The surface covered by this nanobody, on a DUF6869 domain-containing protein from the PVC group of bacteria, was mostly helical, with loops contributing the rest. It mixed aromatic and aliphatic side chains with several acidic ones and a pair of glycines that left the backbone accessible. Every structure and binding outcome described here was computed, and none was measured.

Target sequence: MENANQIKKVSTLVDAWFAGEHTMFDSCTEEPEIAWQAILEISQRDLTDEQRALLAGGPLETLLSWHGGSFIDRVVDEAKRSPRFRHLLGGVWRQDMPEEIWERIIKLRKDVW

Starting nanobody: QVQLVESGGGLVQAGGSLRLSCAVSGRTFSLKMSGWFRQAPGKEREFVATIFTGDGTTLYADSVKGRFTISRDTAKNMVFLQMNSLKIEDTALYYCAVSHYNVREYYYGAKFYNYWGQGTQVTVSS

In silico complex, binder last:
Amino acid sequence: MENANQIKKVSTLVDAWFAGEHTMFDSCTEEPEIAWQAILEISQRDLTDEQRALLAGGPLETLLSWHGGSFIDRVVDEAKRSPRFRHLLGGVWRQDMPEEIWERIIKLRKDVW
Amino acid sequence: QVQLVESGGGLVQAGGSLRLSCAVSGRTFSLKMSGWFRQAPGKEREFVATIFTGDGTTLYADSVKGRFTISRDTAKNMVFLQMNSLKIEDTALYYCAVSHYNVREYYYGAKFYNYWGQGTQVTVSS
């Protein structure tokens, strides 16, 4: 897989997200590295409260539900680096996450919204 | 990718009961909210009830609280709405809707639901 191809896939997901398309959920389960990069980029944009809720309770929660073990360290690192990302975690709910993943998330977040 | 088929609508006398069913099929993984909306002629579509798949939390519009109960059968991919003490004002086309989004402060907003059924008519007579 070429690096340029992955960058294009990420860009496509981000553009679709802002256009209101719900195409990221397949990537969250099937191509989680691509989904993670898209979530990171979206999280750094100027989001409305609604967009922030959708990002947290949609793609981010789905990624953690299906691939939490692979991404939790990166989530912790980003939350420590970015107060905006840490705030985003307040909209993530446990769903079917393993206890150890969920406990790490609740230790990071300040406000549940 | 997700198909919803409502059933169980019909004509019922005021004070009566009716149970709506919604069969959900297709790519149903990561669905997080299931809900019911309704629309009477000449009115805007309004929120009725939703249930969250993760913890089973149920939330209701004030107008139906205490009379309607939303539930689901995970094994059958079914969502139900038990409607008791029906009023003439409950007459509407009832829609099942589901979402990939777990949005606890926006559950009542139709735009936060990704897939919709075609609706089942409930008519309450005096």
């Amino acid at each position: 897989m070429e690096n340029a191809n992955q960058i294009k896939k990420v860009s496509t997901l981000v553009d679709a997200w802002f256009a209101g398309e719900h195409t990221m959920f397949d990537s969250c389960t099937e191509e989680p590295e691509i989904a993670w990069q898209a979530i990171l980029e979206i999280s750094q944009r100027d989001l409305t409260d609604e967009q922030r809720a959708l990002l947290a309770g949609g793609p981010l929660e789905t990624l953690l539900s299906w691939h939490g073990g692979s991404f939790i360290d990166r989530v912790v690192d980003e939350a420590k680096r970015s107060p905006r990302f840490r705030h985003l975690l307040g909209g993530v709910w446990r769903q079917d996450m393993p206890e150890e993943i969920w406990e790490r998330i609740i230790k990071l977040r300040k406000d549940v919204w | 990718q997700v198909q919803l088929v409502e059933s169980g609508g019909g004509l019922v006398q005021a004070g009566g009961s009716l149970r709506l069913s919604c069969a959900v099929s297709g790519r149903t993984f990561s669905l997080k909210m299931s809900g019911w909306f309704r629309q009477a002629p000449g009115k805007e579509r309004e929120f009725v009830a939703t249930i969250f798949t993760g913890d089973g939390t149920t939330l209701y519009a004030d107008s139906v609280k205490g009379r309607f109960t939303i539930s689901r059968d995970t094994a059958k991919n079914m969502v139900f709405l038990q409607m008791n003490s029906l009023k003439i004002e409950d007459t509407a086309l009832y829609y099942c809707a589901v979402s990939h989004y777990n949005v606890r402060e926006y559950y009542y907003g139709a735009k936060f639901y990704n897939y919709w059924g075609q609706g089942t008519q409930v008519t309450v007579s005096s």

Residues were numbered sequentially along each chain, without an antibody numbering scheme. The binder made contact through CDR1 (Arg27, Phe29 and Lys32) and a long stretch of CDR3 between His100 and Asn114. Each design was made from the best one so far, called the template, and compared with it.

## Design 1: His100→Leu

The predicted binding outcome for His100→Leu, relative to the starting nanobody, was a gain. In CDR3, His100 had rested against the target's Phe25. Leucine kept that contact and also reached the target's His22, probably because a branched, nonpolar side chain fitted better against the two rings. This design became the template.

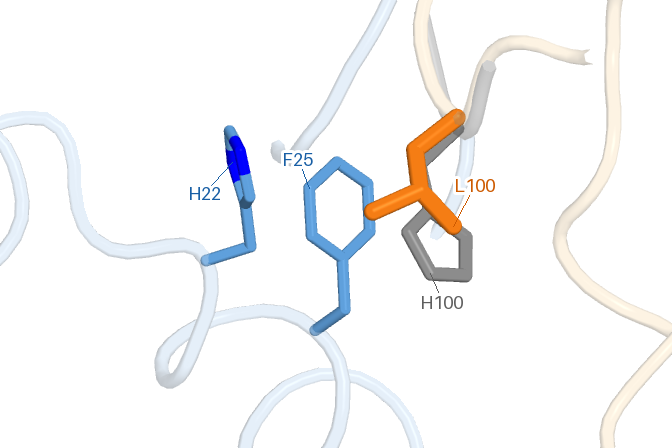
His100→Leu beside target His22 and Phe25, with the old side chain in gray, the new one in orange and target residues in blue. Only one of the repeated predictions is pictured each time, with dashes for its possible hydrogen bonds; the text counts only contacts that most of the models share.

## Design 2: Leu100→Met/Tyr106→Met

Benchmarked against the template, Leu100→Met/Tyr106→Met ranked lower for predicted binding. Met100 still touched the target's Phe25 but lost His22. Further along CDR3, Met106 kept the tyrosine's contacts with target Glu50 and Ala53 and added Asp49. Two flexible chains may have fitted less snugly than the residues they replaced, but the cost could not be divided between them.

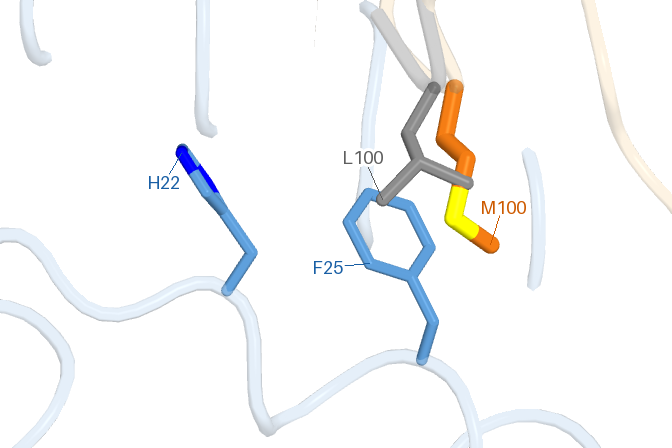
Leu100→Met with target His22 and Phe25.

## Design 3: Arg27→Gln/Asn102→Pro

Carrying Arg27→Gln/Asn102→Pro, the binder was expected to attach far less firmly. No reliable pose emerged. Arg27 had formed a salt bridge with the target's Asp26, while Asn102 had hydrogen-bonded to target Glu61 and, backbone to backbone, to Gly57. Glutamine lacks the charge and proline lacks a backbone NH, so either edit could have been responsible.

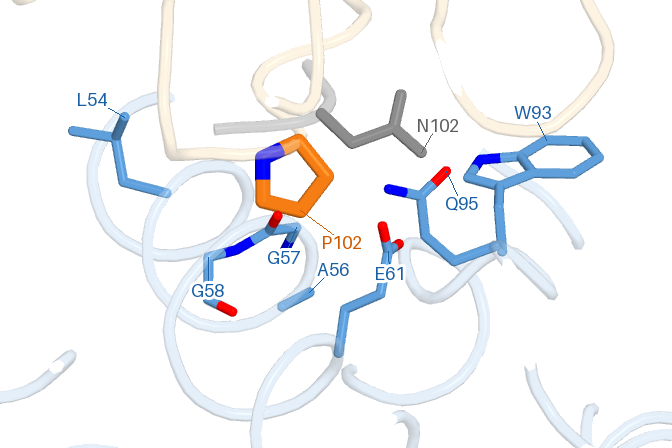
Asn102→Pro laid onto the template's pose, near target Gly57, Gly58 and Glu61.

## Design 4: Asn102→Glu

Predicted binding by the Asn102→Glu variant trailed that of the template by a wide margin. Glutamate preserved the backbone bond to the target's Gly57, reached Trp93 and hydrogen-bonded to Gln95. However, it gave up the hydrogen bond to target Glu61 and placed a negative charge beside that carboxylate. In this template, repulsion plausibly outweighed the new contacts.

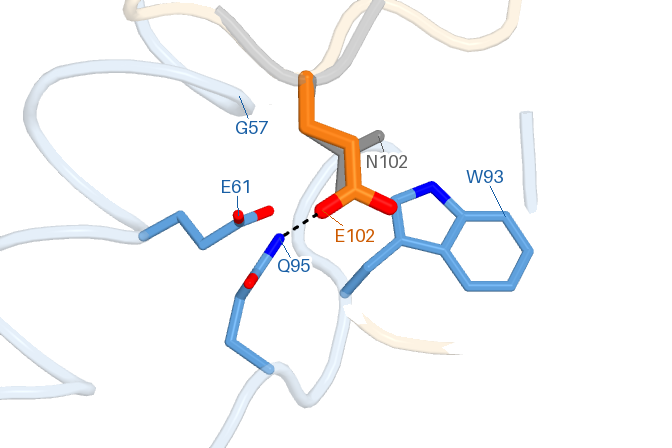
Asn102→Glu with target Gly57, Glu61, Trp93 and Gln95.

## Design 5: Asn114→Arg

For Asn114→Arg, the computed outcome against the template was a loss. Asn114, late in CDR3, had hydrogen-bonded to the target's His22. Arginine touched the ring without making that bond, and the binder's Leu100 lost its own contact with His22. A short amide seemed better suited to this spot.

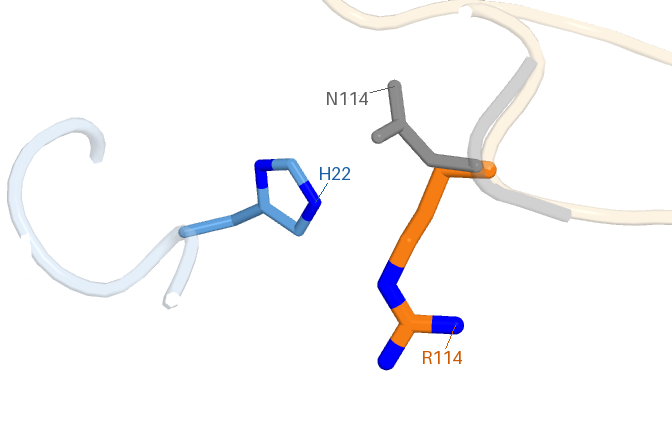
Asn114→Arg beside target His22.

## Design 6: Asn102→Glu/Glu105→Leu

The Asn102→Glu/Glu105→Leu variant ranked above the template for predicted binding. Glu102 made the same contacts as in design 4, including its close approach to the target's Glu61. At position 105, glutamate had only grazed target Trp113, whereas leucine lay against the indole.

Since designs 4 and 6 differed only at 105, leucine accounted for the recovery, probably by adding hydrophobic contact and perhaps by removing a negative charge near an acidic surface. Whether Glu102 helped alongside it remained unknown. Both edits entered the template.

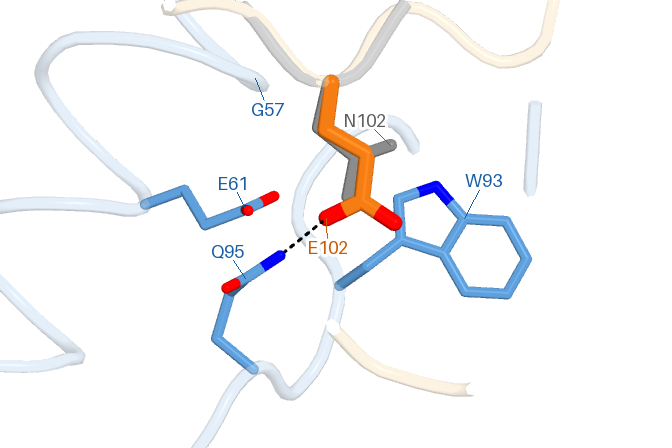
Asn102→Glu, one edit of the pair, with target Gly57, Glu61, Trp93 and Gln95.

## Design 7: Asn114→Asp

With Asn114→Asp, the binder was predicted to hold the target much less firmly. Aspartate lost the hydrogen bond to target His22 and found no stable partner. The binder's Leu100 and Tyr101 also came off target Phe25, although its Ser30 now touched that ring. Aspartate is shaped like asparagine, which suggested that its charge, or the missing amide donor, had unsettled the neighborhood.

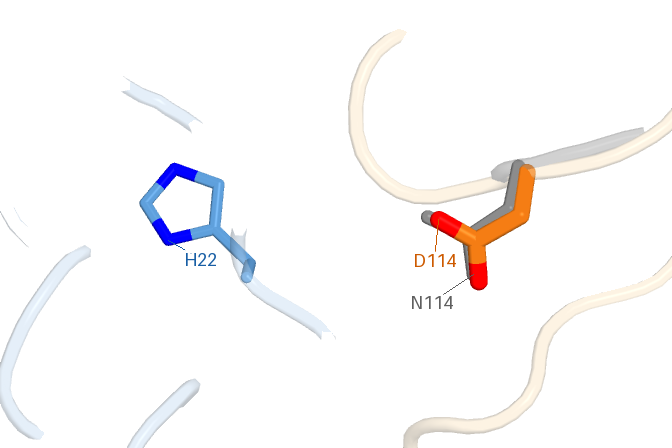
Asn114→Asp near target His22.

## Design 8: Leu100→His

Modelled binding by the Leu100→His variant fell far short of the template's. Leucine had bridged the target's His22 and Phe25, and restoring the original histidine left no trustworthy pose. The direction agreed with design 1, though the contacts did not explain why histidine was tolerated so poorly here.

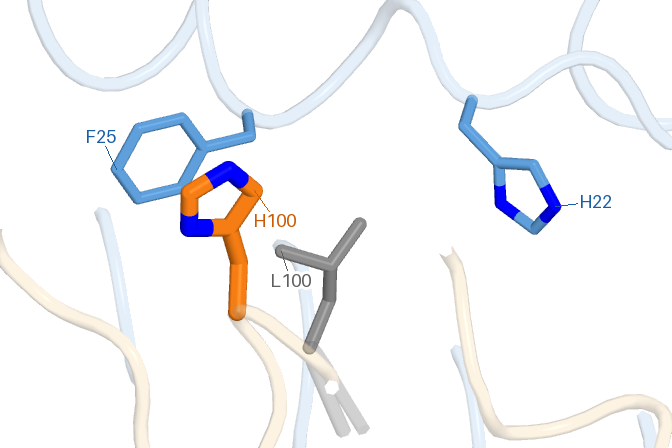
Leu100→His with target His22 and Phe25.

## Design 9: Leu105→Gly

The predicted result of Leu105→Gly, compared with the template, was a large loss. The complex could not be modelled with confidence. Glycine removed the side chain that had covered the target's Trp113 and may also have loosened CDR3, consistent with the value of leucine inferred from design 6.

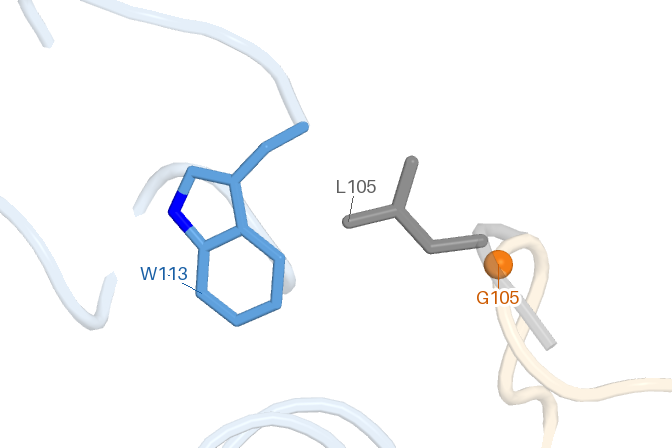
Leu105→Gly beside target Trp113.

## Design 10: Tyr101→Lys

Set against the template, Tyr101→Lys ranked far lower for computed binding. Tyr101 had nestled among the target's Trp17, His22, Phe25, Leu54 and Gly58, with a hydrogen bond to His22. Lysine gave no dependable pose, presumably because a slender, charged chain could not replace a broad ring in this largely nonpolar site.

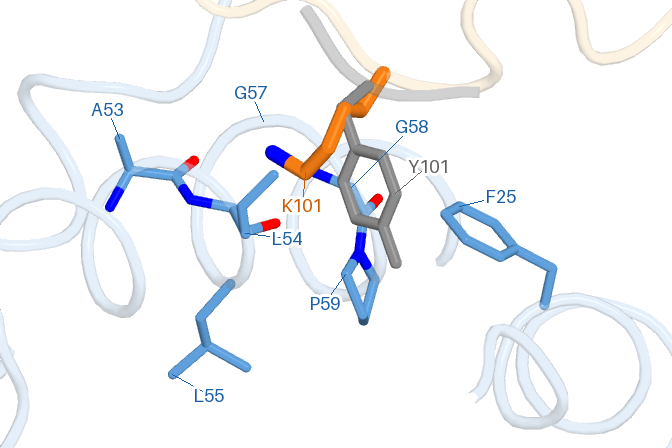
Tyr101→Lys laid onto the template's pose, near target Phe25, Leu54, Gly58 and Pro59.

## Design 11: Arg104→His/Lys111→Glu

Bearing Arg104→His/Lys111→Glu, the binder was expected to attach much more weakly. Histidine retained the arginine's contact with the target's Trp93, but Glu111 lost the lysine's salt bridge to target Glu50 and made no lasting contact. The broken bridge was a likely cause, although both edits drained positive charge and neither was tested alone.

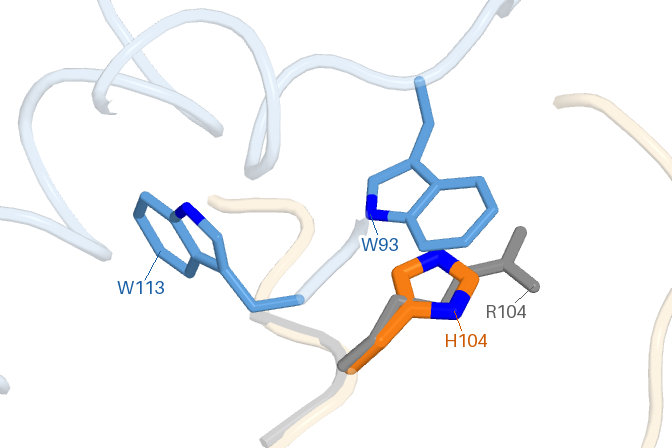
Arg104→His with target Trp93 and Trp113.

## Design 12: Tyr106→Leu

Predicted binding by the Tyr106→Leu variant lagged behind the template's. Tyrosine had spanned the target's Glu50 and Ala53, while leucine reached only Glu50. The binder's Val103 also lost touch with target Leu54. The ring may have both covered this helix and steadied the nearby loop.

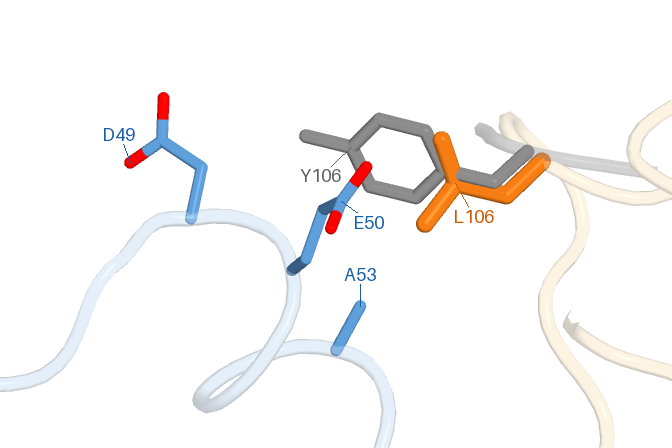
Tyr106→Leu with target Asp49, Glu50 and Ala53.

## Design 13: Leu100→Pro

For Leu100→Pro, the modelled outcome relative to the template was a heavy loss. No credible pose was found. Proline probably lacked leucine's reach toward the target's His22 and Phe25, and it may have bent the backbone just before the binder's Tyr101.

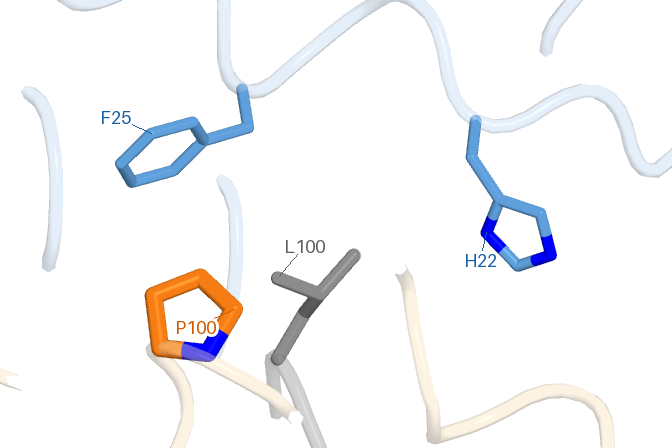
Leu100→Pro with target His22 and Phe25.

## Design 14: Tyr101→His

Compared with the template, Tyr101→His ranked far lower for predicted binding. Histidine still touched the target's Leu54 and Gly58 but lost Trp17, Phe25 and His22, including the hydrogen bond. Aromaticity alone seemed insufficient, and the site apparently needed tyrosine's length and perhaps its hydroxyl.

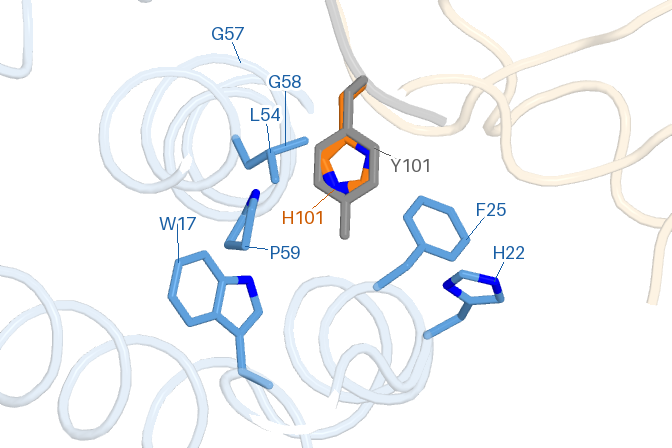
Tyr101→His among target Trp17, His22, Phe25, Leu54 and Gly58.

## Design 15: Leu100→Phe/Leu105→Pro

Carrying Leu100→Phe/Leu105→Pro, the binder was predicted to attach far less firmly. Phe100 kept the target's Phe25 but lost His22, and Pro105 only brushed target Trp113. The pose shifted, giving the binder's Tyr101 and Val103 new contacts while its Lys32 lost hydrogen bonds to target Gly57 and Gly58 and a salt bridge to Glu61. Both leucine sites appeared less well filled, so neither edit could be singled out.

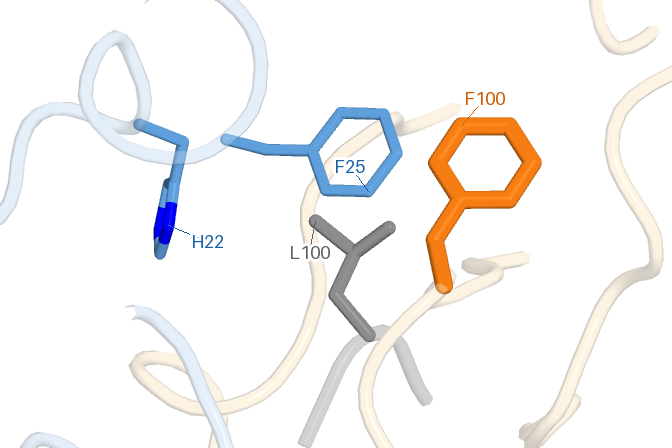
Leu100→Phe with target His22 and Phe25.

## Design 16: Arg104→Pro

Computed binding by the Arg104→Pro variant was far below the template's. Arginine had lain against the target's Trp93, an arrangement that can allow a cation–π interaction. With proline, the binder's placement was uncertain. Lost contact, lost charge or a constrained backbone could each have contributed.

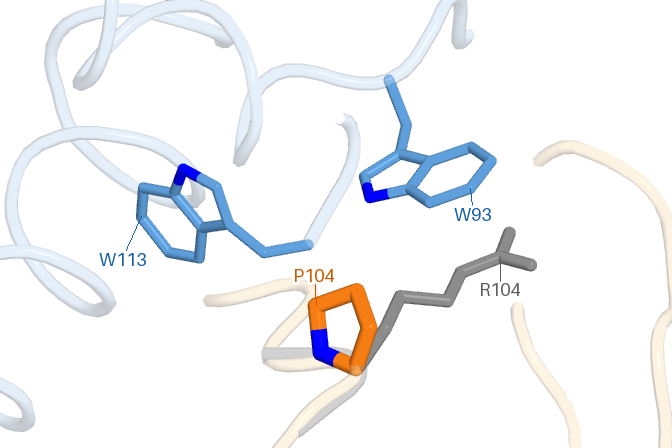
Arg104→Pro laid onto the template's pose, near target Trp93 and Trp113.

## Design 17: Arg104→Asn/Tyr106→Trp

The predicted outcome for Arg104→Asn/Tyr106→Trp, measured against the template, was a large loss. The model settled on no convincing pose. Asparagine offered a shorter, neutral partner for the target's Trp93, and tryptophan may have been too bulky where tyrosine had met target Glu50 and Ala53. Their separate effects were unresolved.

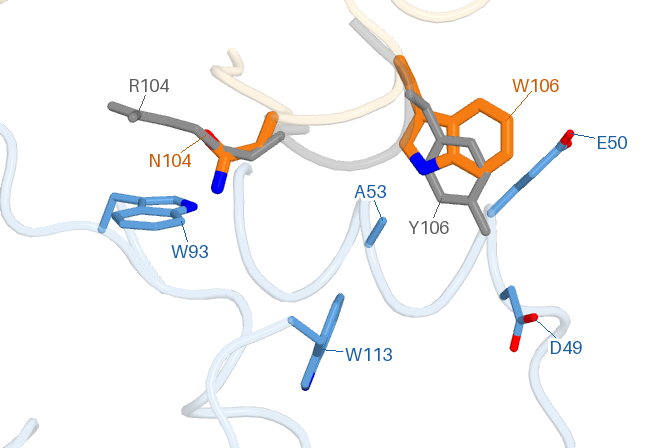
Arg104→Asn/Tyr106→Trp with target Asp49, Glu50, Ala53, Trp93 and Trp113.

## Design 18: Leu100→Arg/Tyr101→Arg

Benchmarked against the template, Leu100→Arg/Tyr101→Arg ranked far lower for predicted binding. Again there was no reliable pose. Both original residues had contacted the target's His22 and Phe25, and two adjacent charges probably suited that ring-lined patch poorly, despite the acidic residues elsewhere on the surface.

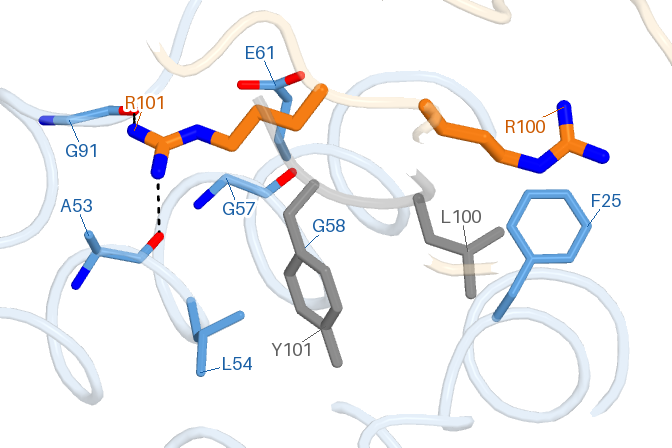
Leu100→Arg/Tyr101→Arg near target Phe25, Leu54, Gly58 and Glu61.

## Design 19: Ser30→Phe

With Ser30→Phe, the binder was expected to attach more firmly. Ser30, in CDR1, had made no steady contact, whereas phenylalanine settled against the target's Phe25, Thr29 and Thr62. The binder's Lys32 lost its bonds to the backbone of target Gly57 and Gly58 and its salt bridge with Glu61. The newly buried surface apparently more than compensated, and the edit was kept.

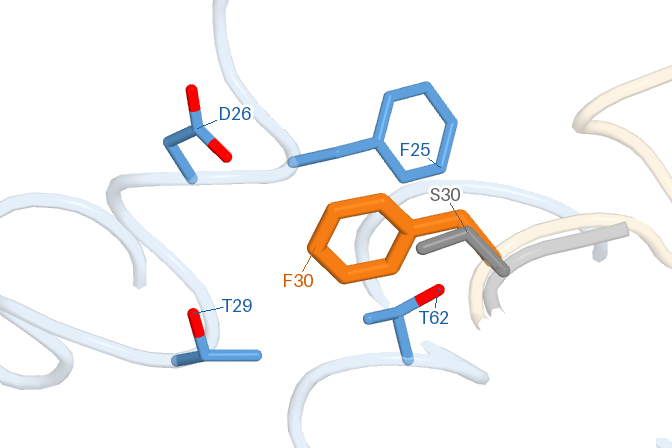
Ser30→Phe with target Phe25, Asp26, Thr29 and Thr62.

## What the target asked of a binder

Design 19 was the best overall, carrying Ser30→Phe/His100→Leu/Asn102→Glu/Glu105→Leu. Its predicted binding was far better than that of the starting nanobody, and its interface was modelled with confidence.

Final sequence: QVQLVESGGGLVQAGGSLRLSCAVSGRTFFLKMSGWFRQAPGKEREFVATIFTGDGTTLYADSVKGRFTISRDTAKNMVFLQMNSLKIEDTALYYCAVSLYEVRLYYYGAKFYNYWGQGTQVTVSS

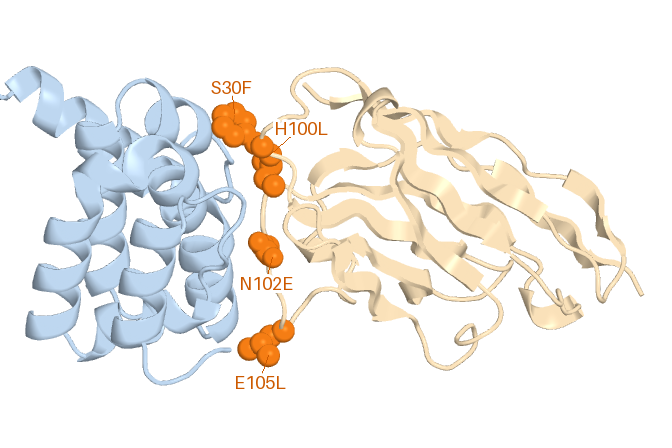
The final complex, with the target in pale blue, the binder in pale orange and side chains that differ from the start as orange spheres.

The predictions favored close-fitting, uncharged side chains around the target's His22 and Phe25: phenylalanine at binder position 30, leucine at 100, tyrosine at 101 and a hydrogen-bonding asparagine at 114. They also favored leucine at 105 against target Trp113, arginine at 104 against Trp93 and tyrosine at 106 over Glu50 and Ala53.

The binder's Arg27 and Lys111 kept salt bridges to target Asp26 and Glu50, though their importance was never isolated. Position 102 supplied a backbone bond to target Gly57, and glutamate there fared well only in the company of Leu105.

The models argued against charges at binder positions 101 and 114, smaller side chains at 101, 105 and 106, and histidine at 100. Every design with a new proline in the contacting stretch of CDR3 also did poorly. The favored binder covered the target's aromatic side chains with nonpolar surface while keeping polar partners for His22 and the surrounding acids.